The target is the bacterial ribonuclease VapC: MIVVDTNILAHTWLPSEEKPRILELLQIDHEWVAPILWRSEMRSVLAKFLRKGLLTEAQANEIASTAEDHMTGREFQVPTRMVLSLLSSSRLSSYDCEFVALARMQDVPLVTFERRIPKEFPDQAWHIDDFLKRGRRA

The starting binder is a nanobody, numbered sequentially along its chain: QVQLQESGGGLVQPGGSLRLSCAASGSISGIYEMGWYRQVPGKERELVATIFSAGVKEFADSARGRFTISRGNAKNTVYLQMNNLKPEDTAVYYCWSLIPGPILSETWGQGTQVTVSS

Computed backbone of the complex, before any changes:
């Protein structure tokens, strides 16, 4: 079981050159969990595609519905107190801290495309390339 | 379960064209994304082009402007039109599909050889 950030989910369900790395991640660990916040962040990603005319509303709805169906039963709320504690001890956004908070609560890795998160929380978070490298040696 | 069958590979001169076809059979209504990857011996498989169930298309930079992807009317076949072929396009071309479910799964075809050579 791993916590994934919204960028991992976006690269899974939207056009992305990162798809081969996503598929490799699924082979290593297919049990993905996330804070419920991921839905709001994914809507923000979809909004950019809509505004650029890269997706129709019908296409964006299909993508969002498929992604949400995949994550059903693996979405969590995180305590505000825990998020604020992580904020006080780092330079990360409150949104990033929600992902770190869930990973701590579940005692599992957070996997991310962001290098800033593993830099701030090296005991909890992995850049995806480093995580995939570890999985290949297992 | 989905099964993929490629056709249309072969030998072509530089600047020539080929059209690859991939027919899907079985539980095809669940396919979210379908398309083409290629592999040169000793290298990893790389994206060429894919098409989403919603009709969105994605291309690798090396394919953009030269290749087009389309889906047949029944949505069980994808076509890759490859124009202005170059020797570096020589590879095995694999049809690929992605199926959402409790476990997100991928399916690969057996591959078709494309050789661009004088």
């Amino acid at each position: 079981m791993i916590v994934v950030d919204t960028n991992i989910l976006a690269h899974t369900w939207l056009p992305s050159e990162e798809k081969p790395r996503i598929l490799e991640l699924l082979q290593i660990d297919h049990e993905w969990v996330a804070p419920i916040l991921w839905r709001s962040e994914m809507r923000s990603v979809l909004a950019k595609f809509l505004r650029k005319g890269l997706l129709t509303e019908a296409q964006a709805n299909e993508i969002a519905s498929t992604a949400e169906d995949h994550m059903t039963g693996r979405e969590f709320q995180v305590p505000t107190r825990m998020v604020l504690s992580l904020l006080s001890s780092s330079r990360l956004s409150s949104y990033d801290c929600e992902f770190v908070a869930l990973a701590r609560m579940q005692d599992v890795p957070l996997v991310t495309f962001e290098r800033r998160i593993p830099k701030e929380f090296p005991d909890q978070a992995w850049h995806i390339d480093d995580f995939l490298k570890r999985g290949r040696r297992a | 379960q989905v099964q993929l069958q490629e056709s249309g590979g072969g030998l072509v001169q530089p600047g020539g064209s080929l059209r690859l076809s991939c027919a899907a059979s079985g539980s095809i209504s669940g396919i979210y994304e379908m398309g083409w990857y290629r592999q040169v011996p000793g290298k990893e498989r790389e994206l060429v082009a894919t098409i989403f169930s919603a009709g969105v298309k994605e291309f690798a930079d090396s394919a953009r402007g030269r290749f087009t992807i389309s889906r047949g009317n029944a949505k069980n076949t994808v076509y890759l039109q490859m124009n202005n072929l170059k020797p570096e396009d020589t590879a095995v071309y694999y049809c690929w599909s992605l199926i959402p479910g409790p476990i997100l799964s991928e399916t690969w075809g057996q591959g078709t050889q494309v050789t661009v050579s004088s």

All structures and outcomes here are computed predictions, and none has been checked by experiment.

Q: What does Pro102Leu do in the binder's CDR3?

A: The design ranks about level with the start, which remains the baseline. Proline and leucine both only graze the target's Arg74, so the larger side chain appears to find little to grip.

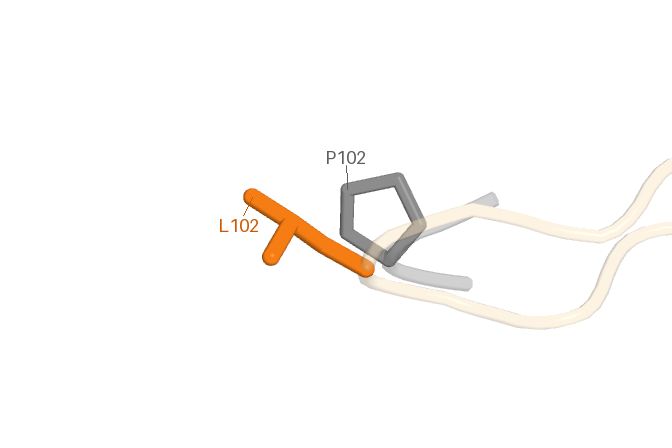
Pro102Leu, with the old side chain gray and the new one orange; target residues, blue in these close-ups, are too distant to appear here. Here and below, any dashes link polar atoms that lie close in one sampled model; some don't hold up in repeat predictions, and the text doesn't count them.

Q: How does Ala54Val, in CDR2, fare?

A: It is expected to be a stronger binder and becomes the baseline. Valine keeps alanine's backbone hydrogen bond and packing with the target's Gln59, and also reaches Glu62 and Ile63. The branched nonpolar side chain probably covers this helical surface better, outweighing the loss of binder Ser53's hydrogen bond to Glu62 and binder Val56's packing against Gln59.

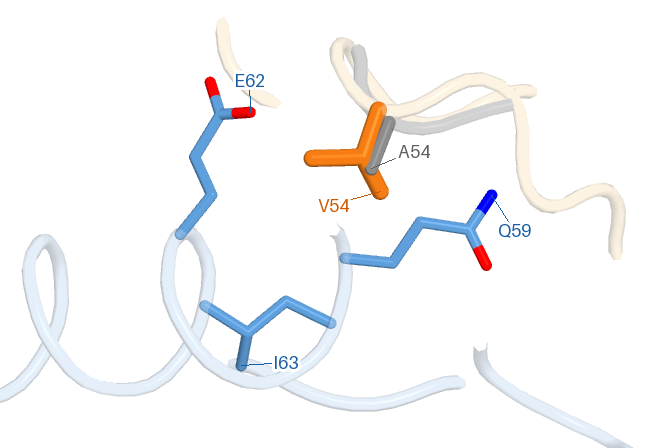
Ala54Val beside the target's Gln59, Glu62 and Ile63.

Q: What follows from Phe52Ser, also in CDR2?

A: Predicted affinity falls sharply. Phenylalanine rests against Leu14 and Pro15 in a target loop, whereas the serine variant yields no reliable binding pose. A small polar side chain presumably cannot cover this hydrophobic patch.

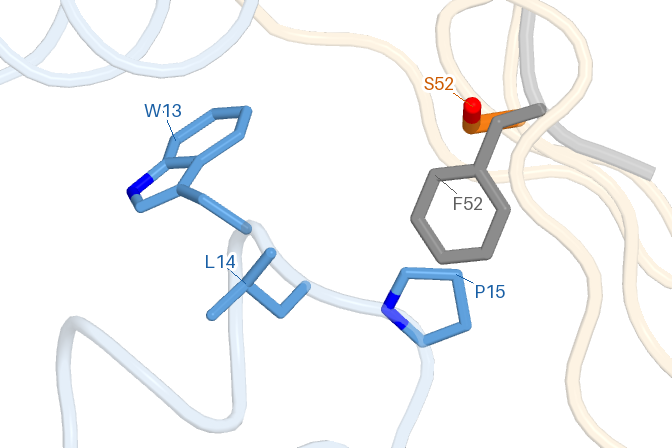
Phe52Ser with the target's Trp13, Leu14 and Pro15.

Q: What happens with Gly55Ala in CDR2?

A: The design ranks lower. Neither residue makes a lasting target contact, and binder Pro102 even gains a backbone hydrogen bond to the target's Arg74, so contacts do not explain the result. The loop may need a backbone shape that glycine adopts most easily.

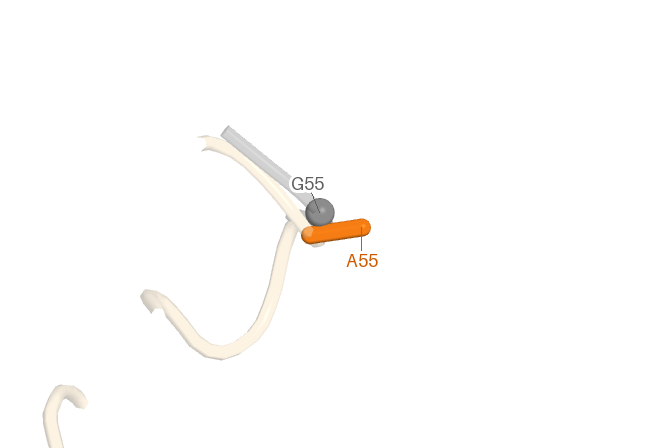
Gly55Ala, with no target residue near enough to show.

Q: And Gly55Tyr at the same position?

A: The calculation strongly disfavors it. Glycine has no persistent target contact to lose, yet with tyrosine the complex cannot be placed with confidence. Both replacements fit the idea that this loop needs glycine's flexibility or small size.

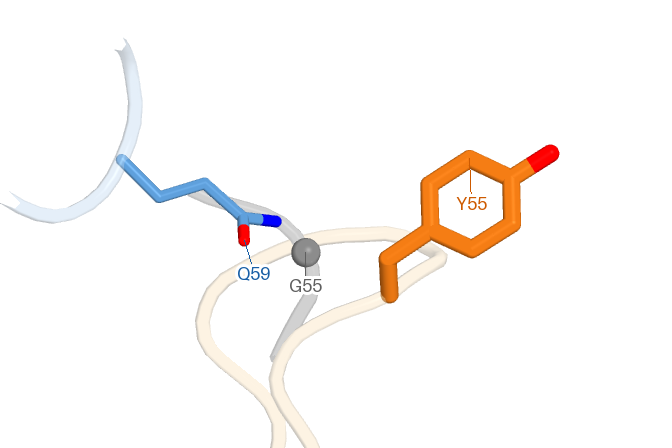
Gly55Tyr overlaid on the baseline pose, near the target's Gln59.

Q: What is the effect of Leu98Glu in CDR3?

A: It is expected to be a much weaker binder. Leucine only brushes the target's Thr12 and Leu23, but the glutamate variant has no dependable pose. Leucine may support the shape of CDR3, or a charge may be costly in these partly nonpolar surroundings.

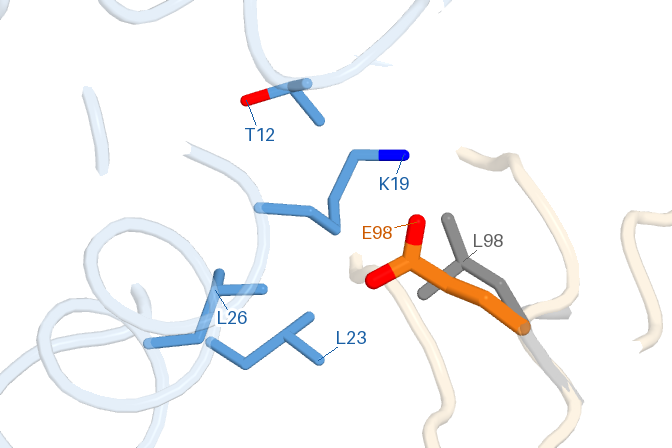
Leu98Glu overlaid on the baseline pose, with the target's Thr12, Lys19, Leu23 and Leu26.

Q: How does Glu58Arg/Leu98Ile, spanning CDR2 and CDR3, compare?

A: It ranks far lower. In the baseline, Glu58 lies against the target's Pro15 and Leu98 lightly touches Thr12 and Leu23; the variant gives no trustworthy pose. One edit reverses a charge and the other moves a branch closer to the backbone, and either could be responsible.

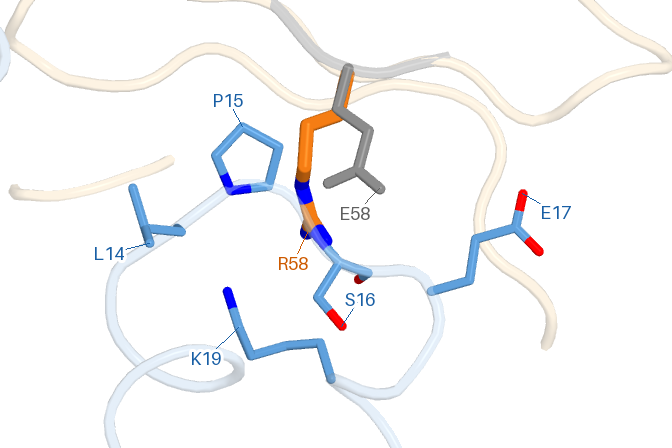
Glu58Arg overlaid on the baseline pose, beside target residues Leu14 to Glu17 and Lys19.

Q: What does Ile103Thr change in CDR3?

A: Predicted affinity is essentially unchanged, and the baseline stays. Threonine packs against the target's His30 as isoleucine does, suggesting that a smaller, more polar residue can serve here. Binder Tyr37 and Trp96 lose contact with the target's Pro20 and Lys19, respectively, at no evident cost.

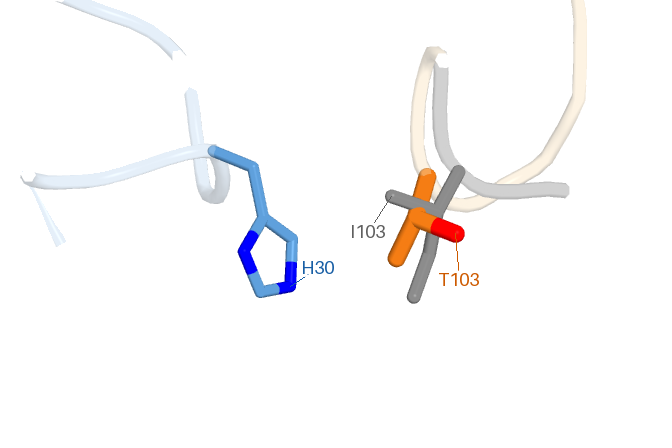
Ile103Thr next to the target's His30.

Q: What comes of Phe52Lys?

A: The design is far inferior by the score. Lysine still lies against the target's Leu14 and Pro15, but brings a positive charge near its Lys19. Repulsion and the loss of a hydrophobic ring are plausible causes. Binder Tyr37 and Trp96 also lose packing, and new contacts from binder Val56 and Pro102 evidently do not compensate.

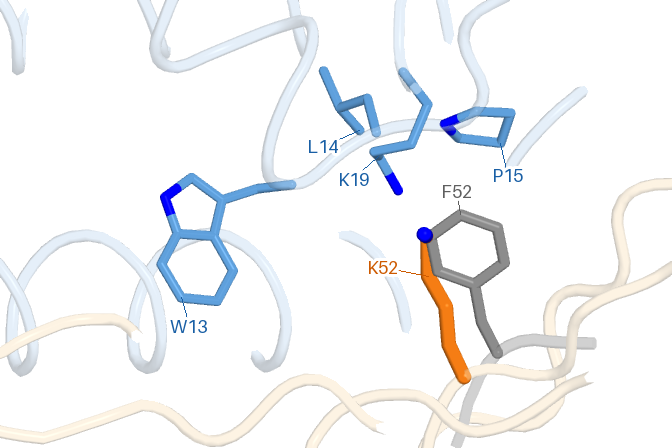
Phe52Lys with the target's Trp13, Leu14, Pro15 and Lys19.

Q: What about Tyr32Ser/Phe52Tyr, in CDR1 and CDR2?

A: Predicted affinity drops steeply, and no reliable pose emerges. In the baseline, Tyr32 hydrogen-bonds to the backbone of the target's Trp13 and packs against Trp13 and Thr66, while Phe52 covers Leu14 and Pro15. Serine removes a ring from one site and tyrosine adds a hydroxyl to the other; their effects cannot be separated.

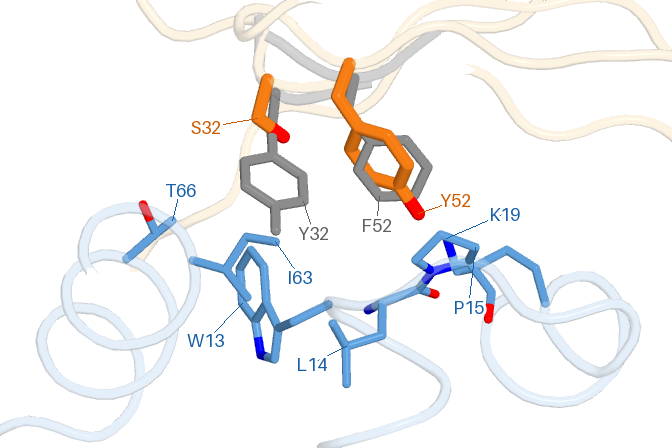
Tyr32Ser/Phe52Tyr overlaid on the baseline pose, with target residues including Trp13, Leu14, Pro15 and Thr66.

Q: How does Tyr32Pro/Glu106Tyr, in CDR1 and CDR3, turn out?

A: It is heavily disfavored by the calculation. Pro32 still touches the target's Trp13 but loses the hydrogen bond and the Thr66 contact, and binder Pro100 loses its packing on both residues. Tyr106 keeps glutamate's Leu23 contact and Gln27 hydrogen bond, and adds packing on Gln27. Despite small gains elsewhere, disruption around Trp13 seems the likelier cause, though neither edit is tried alone.

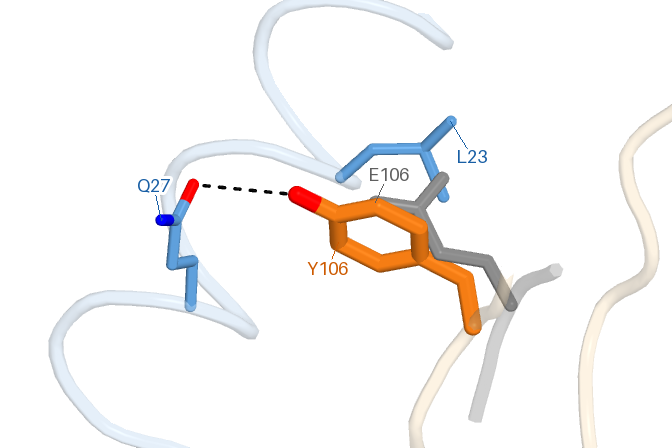
Glu106Tyr beside the target's Leu23 and Gln27.

Q: What does Pro100Val do in CDR3?

A: The design ranks higher and becomes the baseline. Proline packs against the target's Trp13 and Thr66, while valine keeps only Trp13. Binder Tyr37 and Trp96 lose packing too, so added contact does not explain the gain. Replacing proline may let the loop settle more comfortably, and an unfavorable approach of binder Asp61 to the target's Glu17 also disappears.

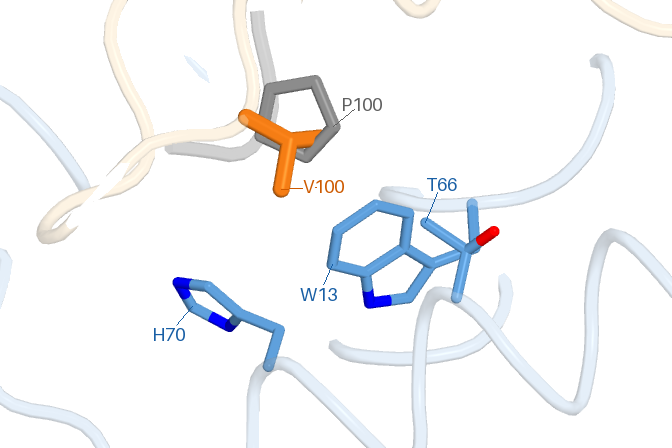
Pro100Val with the target's Trp13, Thr66 and His70.

Q: Where does Phe52Leu leave the design?

A: It ranks about the same, so the baseline keeps phenylalanine. Leucine retains the target's Pro15 and trades Leu14 for Ile63, with some contacts gained and others lost elsewhere. Taken with serine and lysine, this suggests that position 52 needs hydrophobic bulk but not necessarily an aromatic ring.

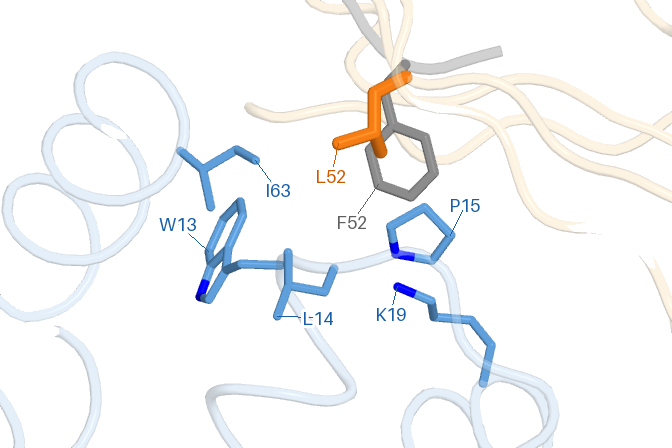
Phe52Leu among the target's Trp13, Leu14, Pro15, Lys19 and Ile63.

Q: What results from Tyr32Phe/Glu106Trp?

A: It is expected to be a weaker binder. Phe32 keeps the packing on the target's Trp13 and Thr66 but lacks the hydroxyl, and the hydrogen bond to Trp13's backbone disappears. Trp106 extends glutamate's Leu23 contact to Leu26 and Gln27. Packing grows elsewhere too, while binder Glu58 loses a hydrogen bond to the backbone of the target's Ser16. The lost bonds may outweigh the added packing, although neither edit can be singled out.

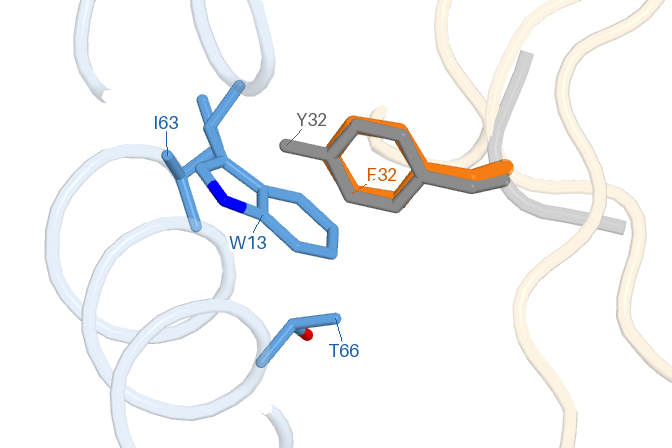
Tyr32Phe with the target's Trp13, Ile63 and Thr66.

Q: What is the outcome of Ile103Val?

A: Predicted affinity holds about steady, and isoleucine stays. Valine makes the same contact with the target's His30. As with threonine, a shorter branched side chain appears sufficient.

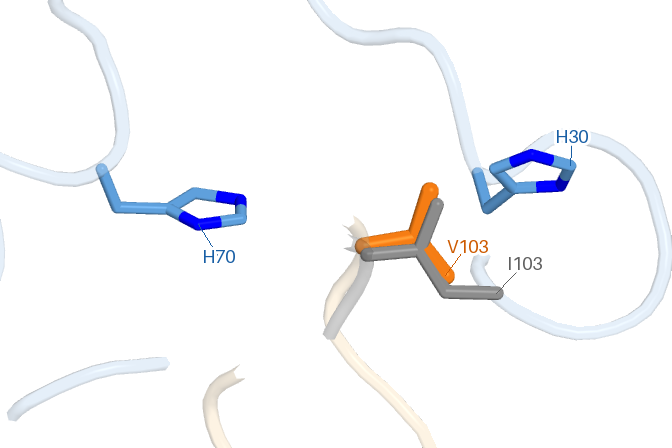
Ile103Val near the target's His30 and His70.

Q: How does Glu58His/Glu106Asp perform?

A: Predicted affinity rises, and both edits enter the baseline. Glu58 packs on the target's Pro15 and hydrogen-bonds to the Ser16 backbone; His58 packs on both and bonds to Glu17 instead, plausibly suiting that acidic neighbor better. Asp106 keeps the Leu23 contact and forms a hydrogen bond to Gln27 that Glu106 made earlier but lacks in the outgoing baseline. Binder Trp96 also regains contact with the target's Lys19. The credit belongs to the pair.

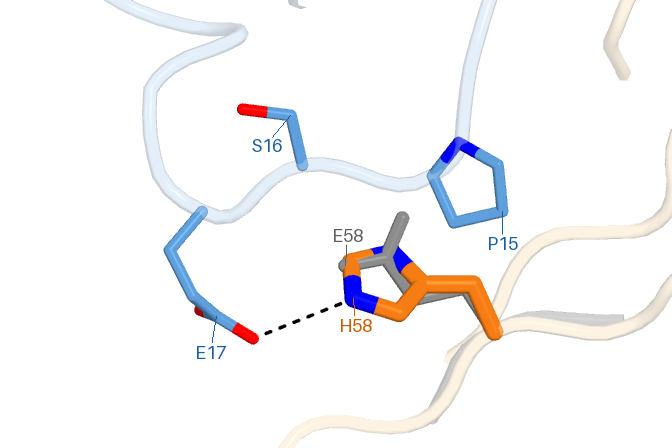
Glu58His beside the target's Pro15, Ser16 and Glu17.

Q: What does Phe59Lys do in CDR2?

A: The ranking hardly moves, and the edit is not kept. Both side chains only skim the target's Glu17. Lysine offers an opposite charge, but no salt bridge appears.

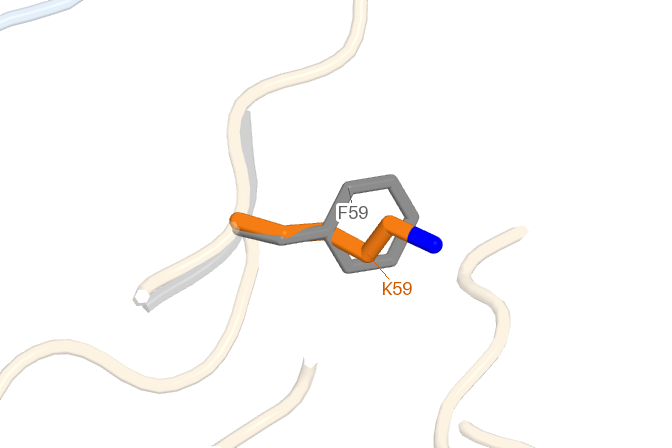
Phe59Lys, with no target residue within drawing distance.

Q: What happens with Glu33Asp in CDR1?

A: The design is inferior by the score, so glutamate stays. Both acids form a salt bridge with the target's Lys19. Binder Val56 loses packing on the target's Gln59, while binder Tyr37 and Trp108 gain contact with its Leu23. The shorter side chain may require a less favorable fit to keep the bridge, but the contacts do not settle this.

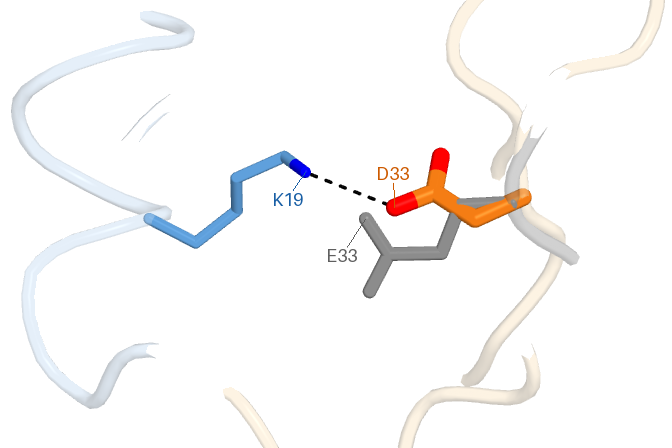
Glu33Asp facing the target's Lys19.

The best design overall carries Ala54Val/Glu58His/Pro100Val/Glu106Asp, ranks far higher than the start and has a confidently predicted interface.

Its sequence is: QVQLQESGGGLVQPGGSLRLSCAASGSISGIYEMGWYRQVPGKERELVATIFSVGVKHFADSARGRFTISRGNAKNTVYLQMNNLKPEDTAVYYCWSLIVGPILSDTWGQGTQVTVSS

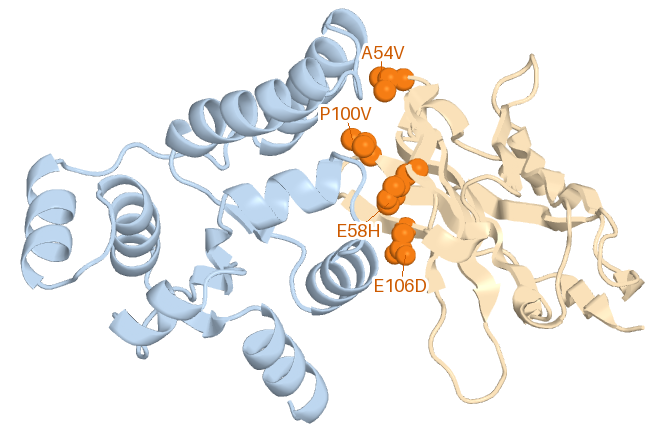
The whole final complex, with the target pale blue, the binder pale orange and side chains that differ from the start as orange spheres.

Against VapC, the predictions favor hydrophobic coverage of the target's Trp13, Leu14 and Pro15. Binder Tyr32, Val100 and Leu104 pack on Trp13, with Tyr32 also hydrogen-bonding to its backbone, and position 52 needs a sizeable nonpolar residue such as phenylalanine or leucine. Valine at binder position 54 suits the helical patch of Gln59, Glu62 and Ile63, while binder Trp96 lies against the target's Lys19 and Leu23.

For polar contacts, the predictions favor binder Glu33 opposite the target's Lys19, and the combination of His58 and Asp106, which hydrogen-bond to the target's Glu17 and Gln27, respectively. Binder positions 59, 102 and 103 tolerate the edits tried without gaining from them.

The calculations argue against serine or lysine at binder position 52, shortening Glu33, and replacing Gly55 or Leu98, even though those last two make little or no target contact. Every variant lacking Tyr32 also ranks lower, though each carries a second edit, so keeping that tyrosine is the cautious choice.